The target is an HTH luxR-type domain-containing protein from Raineyella sp., possibly just one domain of it.

Target sequence: MAVAGLSPRENDVYRRLLEGHSNKAIAEELVVSPRTVEGHVQRILAKLGLGSRAEVPAWHRDHVAVRPDAG

Starting nanobody, numbered sequentially along the chain: QVQLVESGGGSVQAGGSLRLSCAASGNTSSIYNMGWFRQAPGKEREGVAALNRDSGRTYYADSVKGRFTVSLDNAKNTVYLQMNSLKPEDTALYYCAAIRLSYSGGYREVIIKMYWGQGTQVTVSA

Folding the sequences together gives this model.
């Protein structure tokens, strides 16, 4: 699964947001600081037009898991 | 495909206000989301505020909540950023962005196509 238009690191974070991982868990998995993860989360939210990280899984189901012509 | 033109940047004293505008032209009916990013020297570009055209949902970075307001004039395909209570740390090159979504390989992958303006400088003096 990939979202082109997100940076490679943003995609790494995005995939973990789909699974409900915390910034701390994501930071451990990616070997970066939680502050770095939060920066990526904010860029993702801005790009997707979402108000919070909790909205990311629903966004994914609405735009990625559903074929465009299936509506 | 989509062209974006920013305006409204400038220099202000701390506590002041500025209003940025970004007019979109070209294939604008496919734009999913419009918003503002900024980049200060030596830093990565960061999201500031964004607005989803369909839902009206907004995003704000924590550092600007309560001070900045994003809005959209759909008839003019123009997104605005009202910046109030400006601080020196808001100094940056502000970019308008438009986001279009498309799909690759059926429903399993999405492509975010980003369109960027040239940027407009905002400088806030102490």
């Amino acid at each position: 699964m990939a979202v082109a238009g997100l940076s490679p690191r943003e995609n790494d974070v995005y995939r973990r947001l789909l699974e409900g991982h915390s910034n701390k868990a994501i930071a451990e998995e990616l070997v970066v600081s939680p502050r770095t993860v939060e920066g990526h989360v904010q860029r993702i939210l801005a790009k997707l037009g979402l108000g919070s990280r909790a909205e990311v899984p629903a966004w994914h189901r609405d735009h990625v898991a559903v074929r465009p012509d299936a509506g | 495909q989509v062209q974006l033109v920013e305006s409204g940047g400038g220099s202000v004293q701390a506590g002041g206000s500025l209003r940025l505008s970004c007019a979109a032209s070209g294939n604008t009916s496919s734009i999913y989301n419009m918003g503002w990013f900024r980049q200060a020297p030596g830093k990565e570009r960061e999201g500031v505020a964004a607005l989803n055209r369909d839902s009206g949902r907004t995003y704000y970075a924590d550092s600007v909540k309560g001070r900045f307001t994003v809005s959209l004039d759909n008839a003019k395909n123009t997104v605005y950023l009202q910046m109030n209570s400006l601080k020196p740390e808001d100094t940056a090159l502000y970019y308008c962005a438009a986001i279009r979504l498309s799909y690759s390989g059926g429903y399993r992958e999405v492509i975010i196509k980003m369109y960027w303006g040239q940027g407009t400088q905002v400088t806030v003096s102490a």

All structures here are computed, and every statement about binding is a prediction rather than a measurement.

Predicted affinity following N33T in CDR1 and L101S in CDR3 turns out lower. The substitutions put a branched hydroxyl side chain in place of an amide and a small polar one in place of a leucine. Neither the starting design nor the variant settles into a reliable pose, so contacts cannot explain the difference, and the starting design remains the current lead.

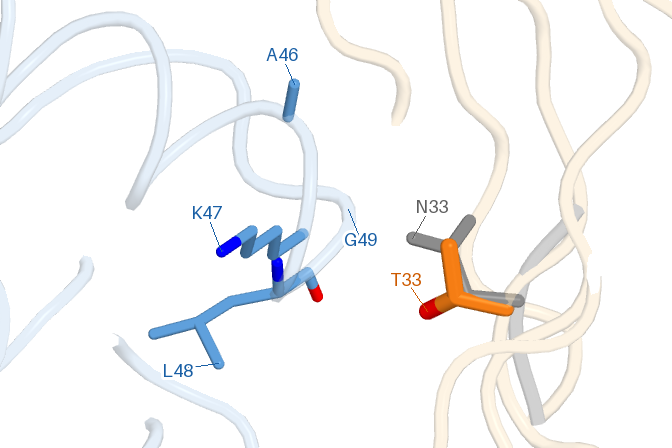
N33T near target Ala46, Lys47, Leu48 and Gly49, with the old side chain gray, the new one orange and target residues blue. Dashes in these pictures mark polar contacts in a single prediction; the text goes by what most predictions agree on, which may be fewer bonds.

Consider D54E in CDR2 with E109Q in CDR3, a pair that improves predicted binding. A defined pose now emerges, with binder Glu54 hydrogen bonding to target His63 and binder Gln109 just brushing target Ala2 and Ala4. The longer reach at 54 could help, as could removing a charge beside those small nonpolar residues, but their contributions cannot be separated. Both are carried forward into the current lead.

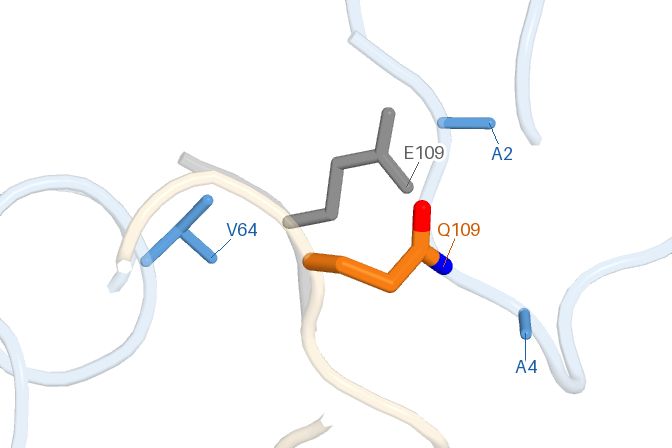
E109Q with target Ala2, Ala4 and Val64.

The Y103K variant, in CDR3, comes out about level in predicted affinity. Binder Tyr103 only grazes target His63, and the lysine finds no lasting partner. Elsewhere, binder Arg108 and Val110 pick up packing against target Ala65 and His63 respectively, while binder Leu101 leaves target Trp59. The ring seems to contribute little in this pose, and the current lead keeps its tyrosine.

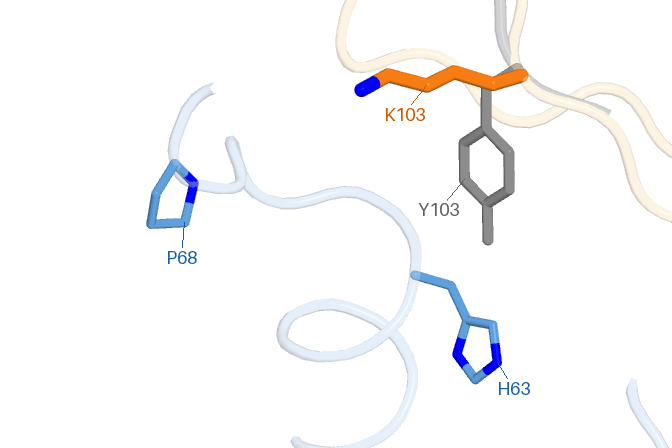
Y103K with target His63 and Pro68.

A50L in CDR2 yields a binder that is expected to grip the target less firmly than the current lead does. Binder Ala50 rests against Ala46 on a target helix, and with leucine there the model no longer places the nanobody reliably. Two alanines in contact imply a close approach of the main chains, which probably leaves no room for a bulkier side chain. Ala50 stays.

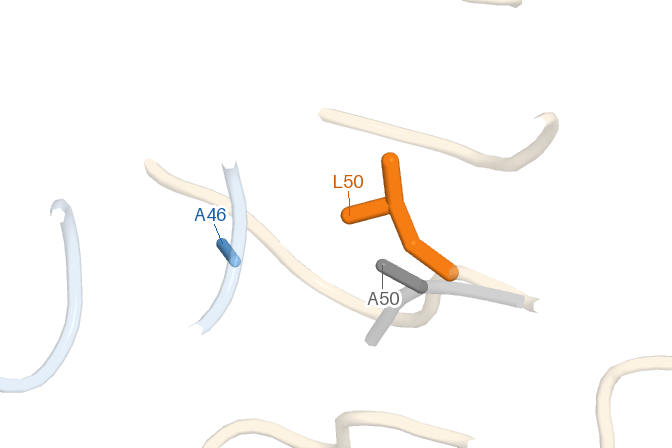
A50L with target Ala46.

All told, the N33H variant is predicted to bind much more weakly. In the current lead, binder Asn33 hydrogen bonds to the backbone of target Ala46 and Lys47, while the histidine variant has no dependable pose. These target residues lie near the end of a helix, where backbone carbonyls are typically available to a well-placed amide. Histidine can also donate a hydrogen bond, but its larger, rigid ring presumably cannot match that geometry, and Asn33 is retained.

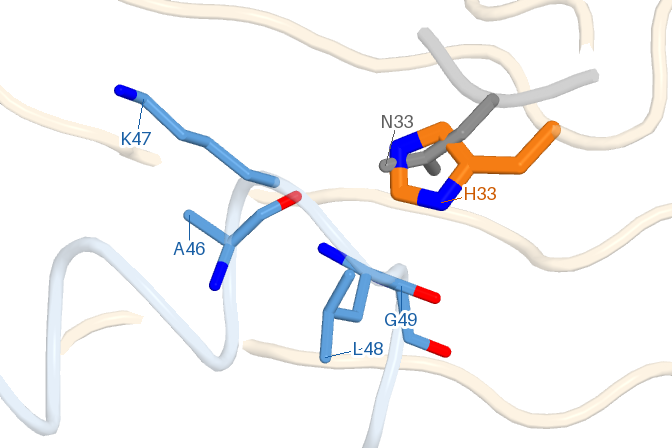
N33H with target Ala46, Lys47, Leu48 and Gly49.

Computed affinity after I99T in CDR3 is much higher. Binder Ile99 makes only glancing contact with target Lys47, whereas Thr99 hydrogen bonds to its backbone. Binder Asn33 and Ile112 also come to pack against target Leu48, although Ile112 loses touch with target Gly5. Threonine keeps the beta branch in a smaller side chain and adds a hydroxyl, which likely satisfies the helix end and lets the neighbors seat more closely. This variant becomes the current lead.

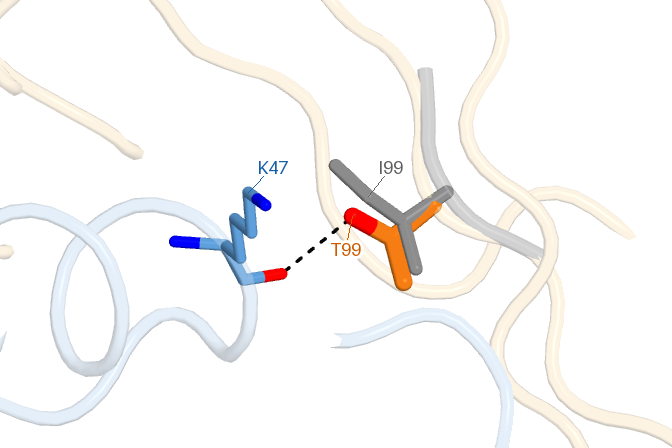
I99T with target Lys47.

Take T58N in CDR2 with R108M in CDR3, which together worsen modelled binding. Binder position 58 just skims target Gly51 with either side chain. Binder Arg108 packs against target Val66 and hydrogen bonds to its backbone, and methionine preserves only the packing. Losing the guanidinium donor is a plausible cause, though an effect of T58N cannot be excluded. Neither substitution is kept.

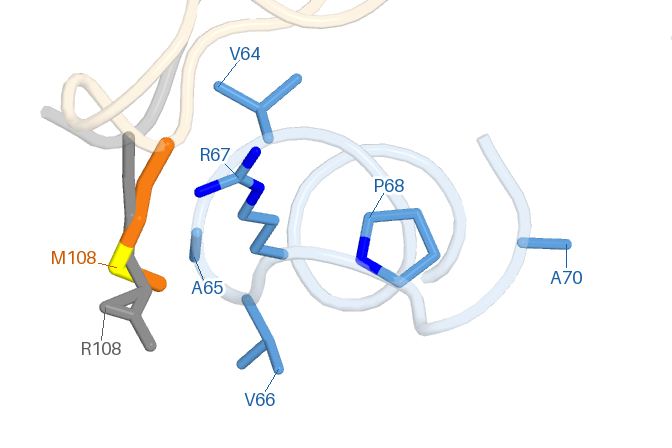
R108M with the target stretch from Val64 to Pro68, and Ala70.

The V110F variant, in CDR3, shows a loss in predicted affinity. Binder Val110 lies against target His63 and Val64, and phenylalanine keeps both while also reaching target Trp59. However, binder Tyr32 loses its hydrogen bond to target His63, and binder Ile112 gives up target Leu48 for Gly5. The large ring appears to win its extra contact by displacing its neighbors, so the current lead is unchanged.

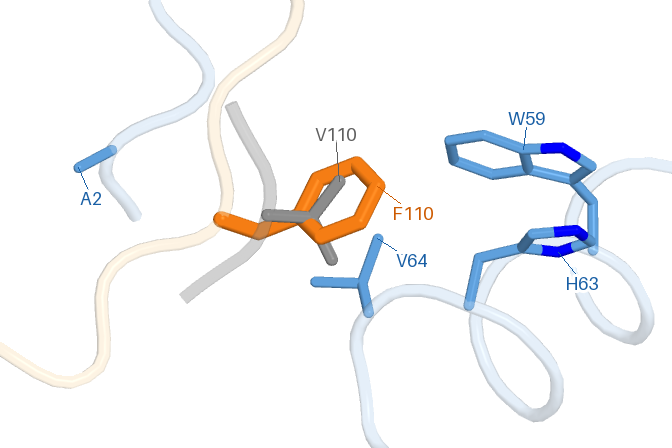
V110F with target Ala2, Trp59, His63 and Val64.

Combining N33H with Q109Y yields a binder expected to hold the target far less firmly than the current lead. Before the change, binder Asn33 bonds to the backbone of target Ala46 and Lys47 and packs against Leu48, while binder Gln109 lies against target Met1. Afterward there is no trustworthy pose. N33H alone had a similar effect earlier and could account for this, so we learn little about tyrosine at 109. Both substitutions are dropped.

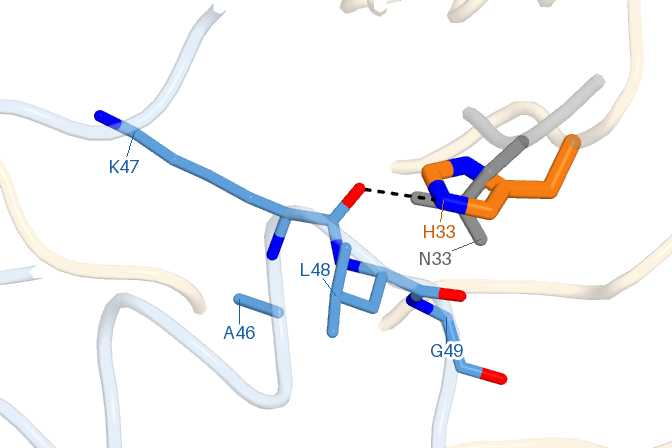
N33H with the target segment from Ala46 to Gly49.

Overall, the variant carrying N52D and Y59F in CDR2 binds far more weakly in the model. Binder Asn52 normally hydrogen bonds to the backbone of target Leu48 and packs against Gly49, and binder Tyr59 covers target Gln42, Leu45 and Ala46. The variant cannot be placed with confidence. Aspartate lacks the amide donor and would bring negative charge toward backbone carbonyls, which makes it the likelier culprit, but the missing tyrosine hydroxyl may matter too. The current lead stands.

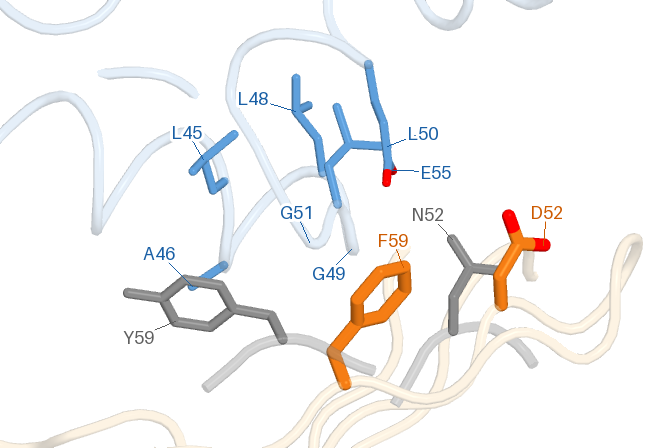
Y59F and N52D with target Leu45, Ala46, Leu48, Gly49, Leu50, Gly51 and Glu55.

Predicted affinity following V110P turns out higher. Binder Pro110 keeps the valine's contacts with target His63 and Val64, adds packing against Val3 and Trp59, and forms a main-chain hydrogen bond with target Ala4, necessarily through the proline carbonyl. Binder Tyr103 now packs against target His63, and binder Ile112 regains target Gly5. The cost is the hydrogen bond from binder Glu54 to target His63 and the packing of binder Leu101 on target Trp59.

Unlike phenylalanine, proline is compact and restricts the backbone, so it may hold CDR3 in a shape that fits between the target's N-terminal segment and the helix bearing Trp59. This variant becomes the current lead.

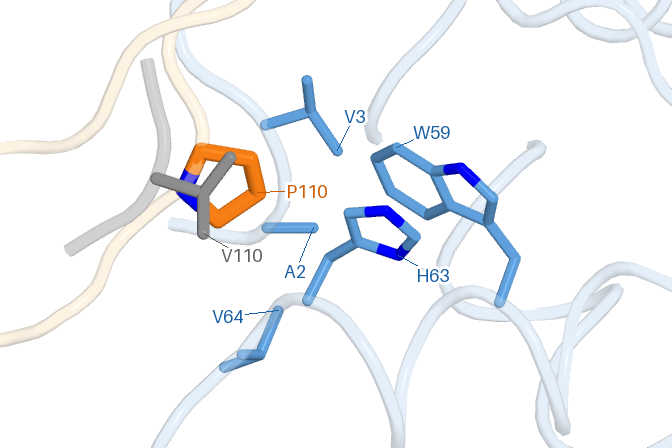
V110P with target Ala2, Val3, Trp59, His63 and Val64.

Consider N52R, which leaves predicted binding about where it is. Binder Asn52 hydrogen bonds to the backbone of target Leu48, while arginine bonds to that of Gly49 instead, and both pack against Gly49. The position evidently accepts a much longer side chain, perhaps because it still offers a donor to the target backbone. With nothing gained, Asn52 stays.

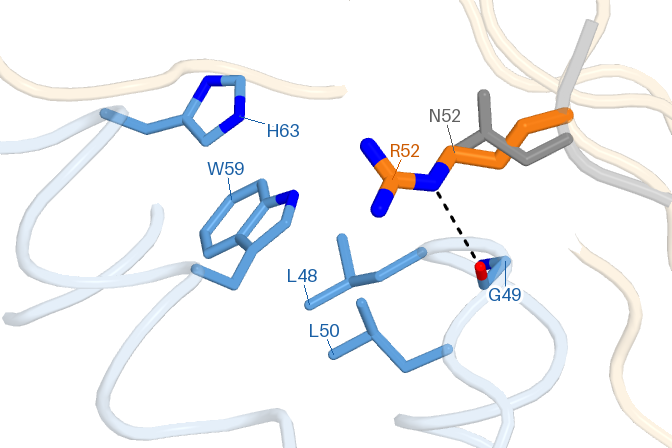
N52R with target Leu48, Gly49, Leu50, Trp59 and His63.

The R57K variant, in CDR2, is roughly at parity in computed affinity. Binder Arg57 forms a salt bridge with target Glu55, and lysine maintains it while also packing against the glutamate. A positive charge on a long, flexible side chain seems to be enough here, with no special need for the guanidinium. The current lead keeps arginine.

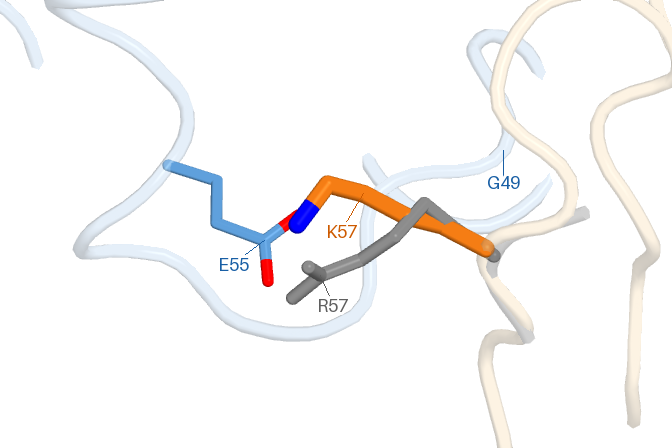
R57K with target Gly49 and Glu55.

I112T in CDR3 gives a binder predicted to grip far less firmly than the current lead. Binder Ile112 packs against target Val3, Gly5, Leu6 and Lys47, and its main chain hydrogen bonds with that of Ala4. With threonine, no convincing pose remains. The same exchange helped at 99, beside a backbone hydrogen-bonding partner, but here it probably strips away nonpolar bulk that ties the target's N-terminal segment and helix to the binder. Ile112 is retained.

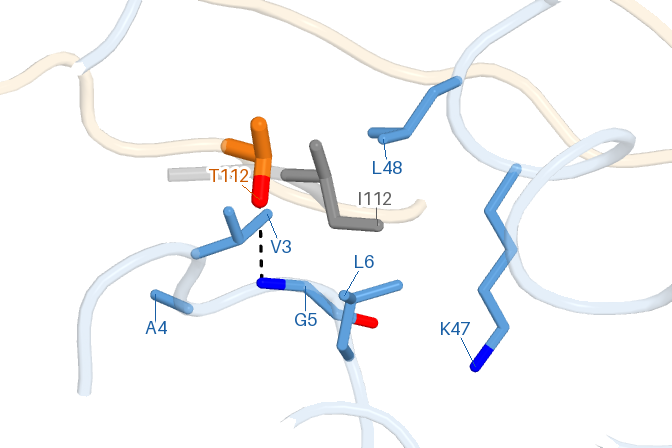
I112T with target Val3, Ala4, Gly5, Leu6, Lys47 and Leu48.

All told, the variant with R57I and Y59W is expected to bind much more weakly. Binder Ile57 cannot form the salt bridge and only grazes target Gly49, Leu50, Gly51 and Glu55. The tryptophan at binder position 59 keeps the tyrosine's contacts with target Gln42, Leu45 and Ala46 and extends to Leu50 and Gly51. Binder Asn33 and Tyr107 gain packing against target Gly49 and Arg67 respectively, but binder Phe37 leaves target Lys47 and binder Asn52 loses its bond to the target Leu48 backbone.

The added packing apparently fails to repay the lost interactions. The missing charge, the larger ring or both could be responsible, and neither substitution is kept.

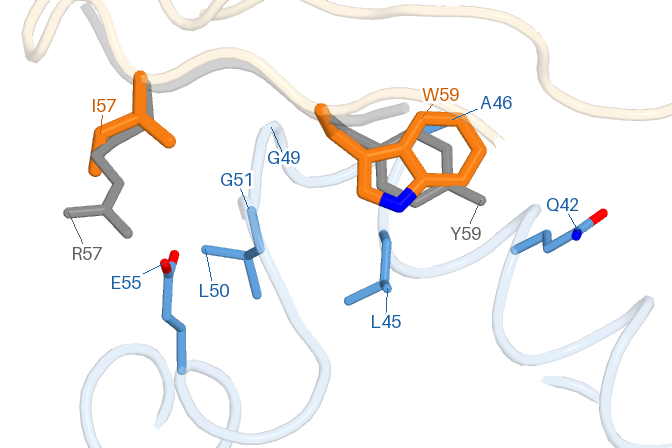
Y59W and R57I with target Gln42, Leu45, Ala46, Gly49, Leu50, Gly51 and Glu55.

Modelled affinity after R57H is lower. Binder His57 still reaches target Glu55, but with a hydrogen bond in place of the arginine's salt bridge. Histidine is shorter and mostly uncharged at neutral pH, so this result, set beside the tolerated lysine, suggests that the charge itself matters. Arg57 stays.

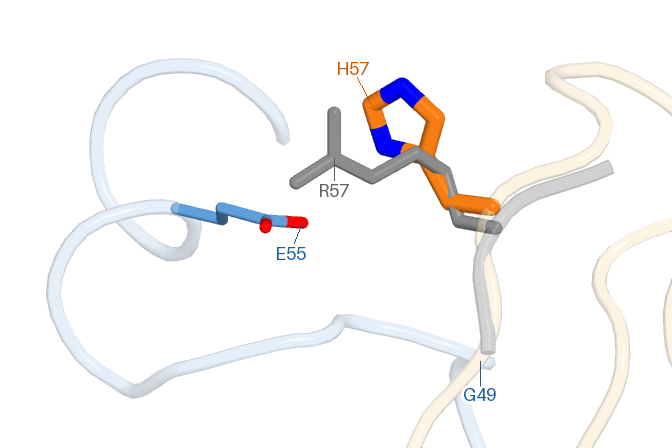
R57H with target Gly49 and Glu55.

Take I112D, which greatly worsens predicted binding. The packing of binder Ile112 against target Val3, Gly5, Leu6 and Lys47, along with its main-chain bond to Ala4, gives way to an uncertain pose. An aspartate might in principle pair with that lysine, but it would bring a carboxylate into a largely nonpolar site. As with threonine, the likely problem is the loss of hydrophobic packing, and the substitution is not kept.

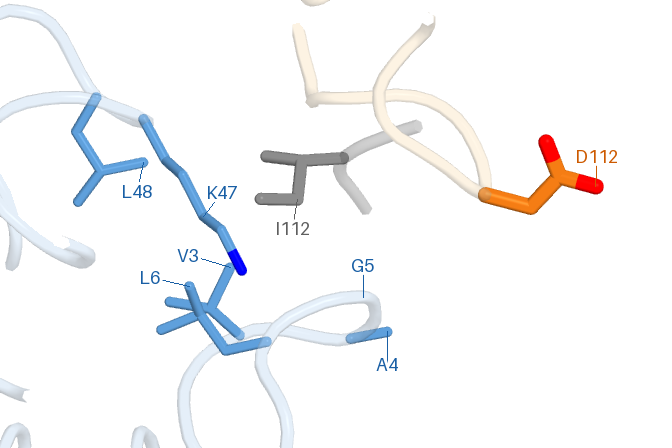
I112D laid onto the earlier design's pose, with target Val3, Ala4, Gly5, Leu6, Lys47 and Leu48.

The best design overall carries D54E, I99T, E109Q and V110P. It is predicted to bind far better than the starting nanobody, though its modelled interface is only moderately certain.

Final sequence: QVQLVESGGGSVQAGGSLRLSCAASGNTSSIYNMGWFRQAPGKEREGVAALNRESGRTYYADSVKGRFTVSLDNAKNTVYLQMNSLKPEDTALYYCAATRLSYSGGYRQPIIKMYWGQGTQVTVSA

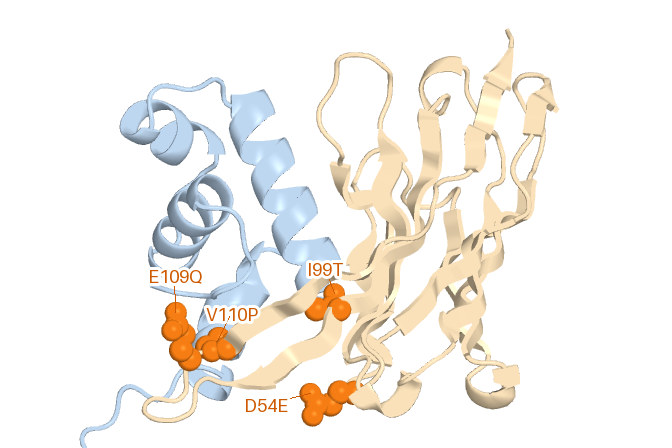
The whole final complex, with the target pale blue, the binder pale orange and the side chains that differ from the start as orange spheres.

The predictions favor a binder that offers hydrogen-bond donors to the target backbone at the helix end, from Ala46 to Gly49. Asparagine at binder position 33 and threonine at 99 serve this purpose, as does either asparagine or arginine at 52. Against the same helix, a small residue suits binder position 50, flanked by the aromatic packing of binder Phe37 and Tyr59. Target Glu55 calls for arginine or lysine at binder position 57. Binder Glu44 also forms a salt bridge with target Arg43, though its importance is untested.

In CDR3, the models favor a compact proline at 110, against target Val3, Trp59, His63 and Val64, and a hydrophobic isoleucine at 112, against target Val3, Gly5, Leu6 and Lys47, both making main-chain hydrogen bonds with target Ala4. Binder Arg108 and Gln109 add bonds to the target backbone, with less direct evidence for their value. The predictions argue against extra bulk at binder positions 50 and 110, histidine at 33, loss of the positive charge at 57, and a small polar or acidic side chain at 112.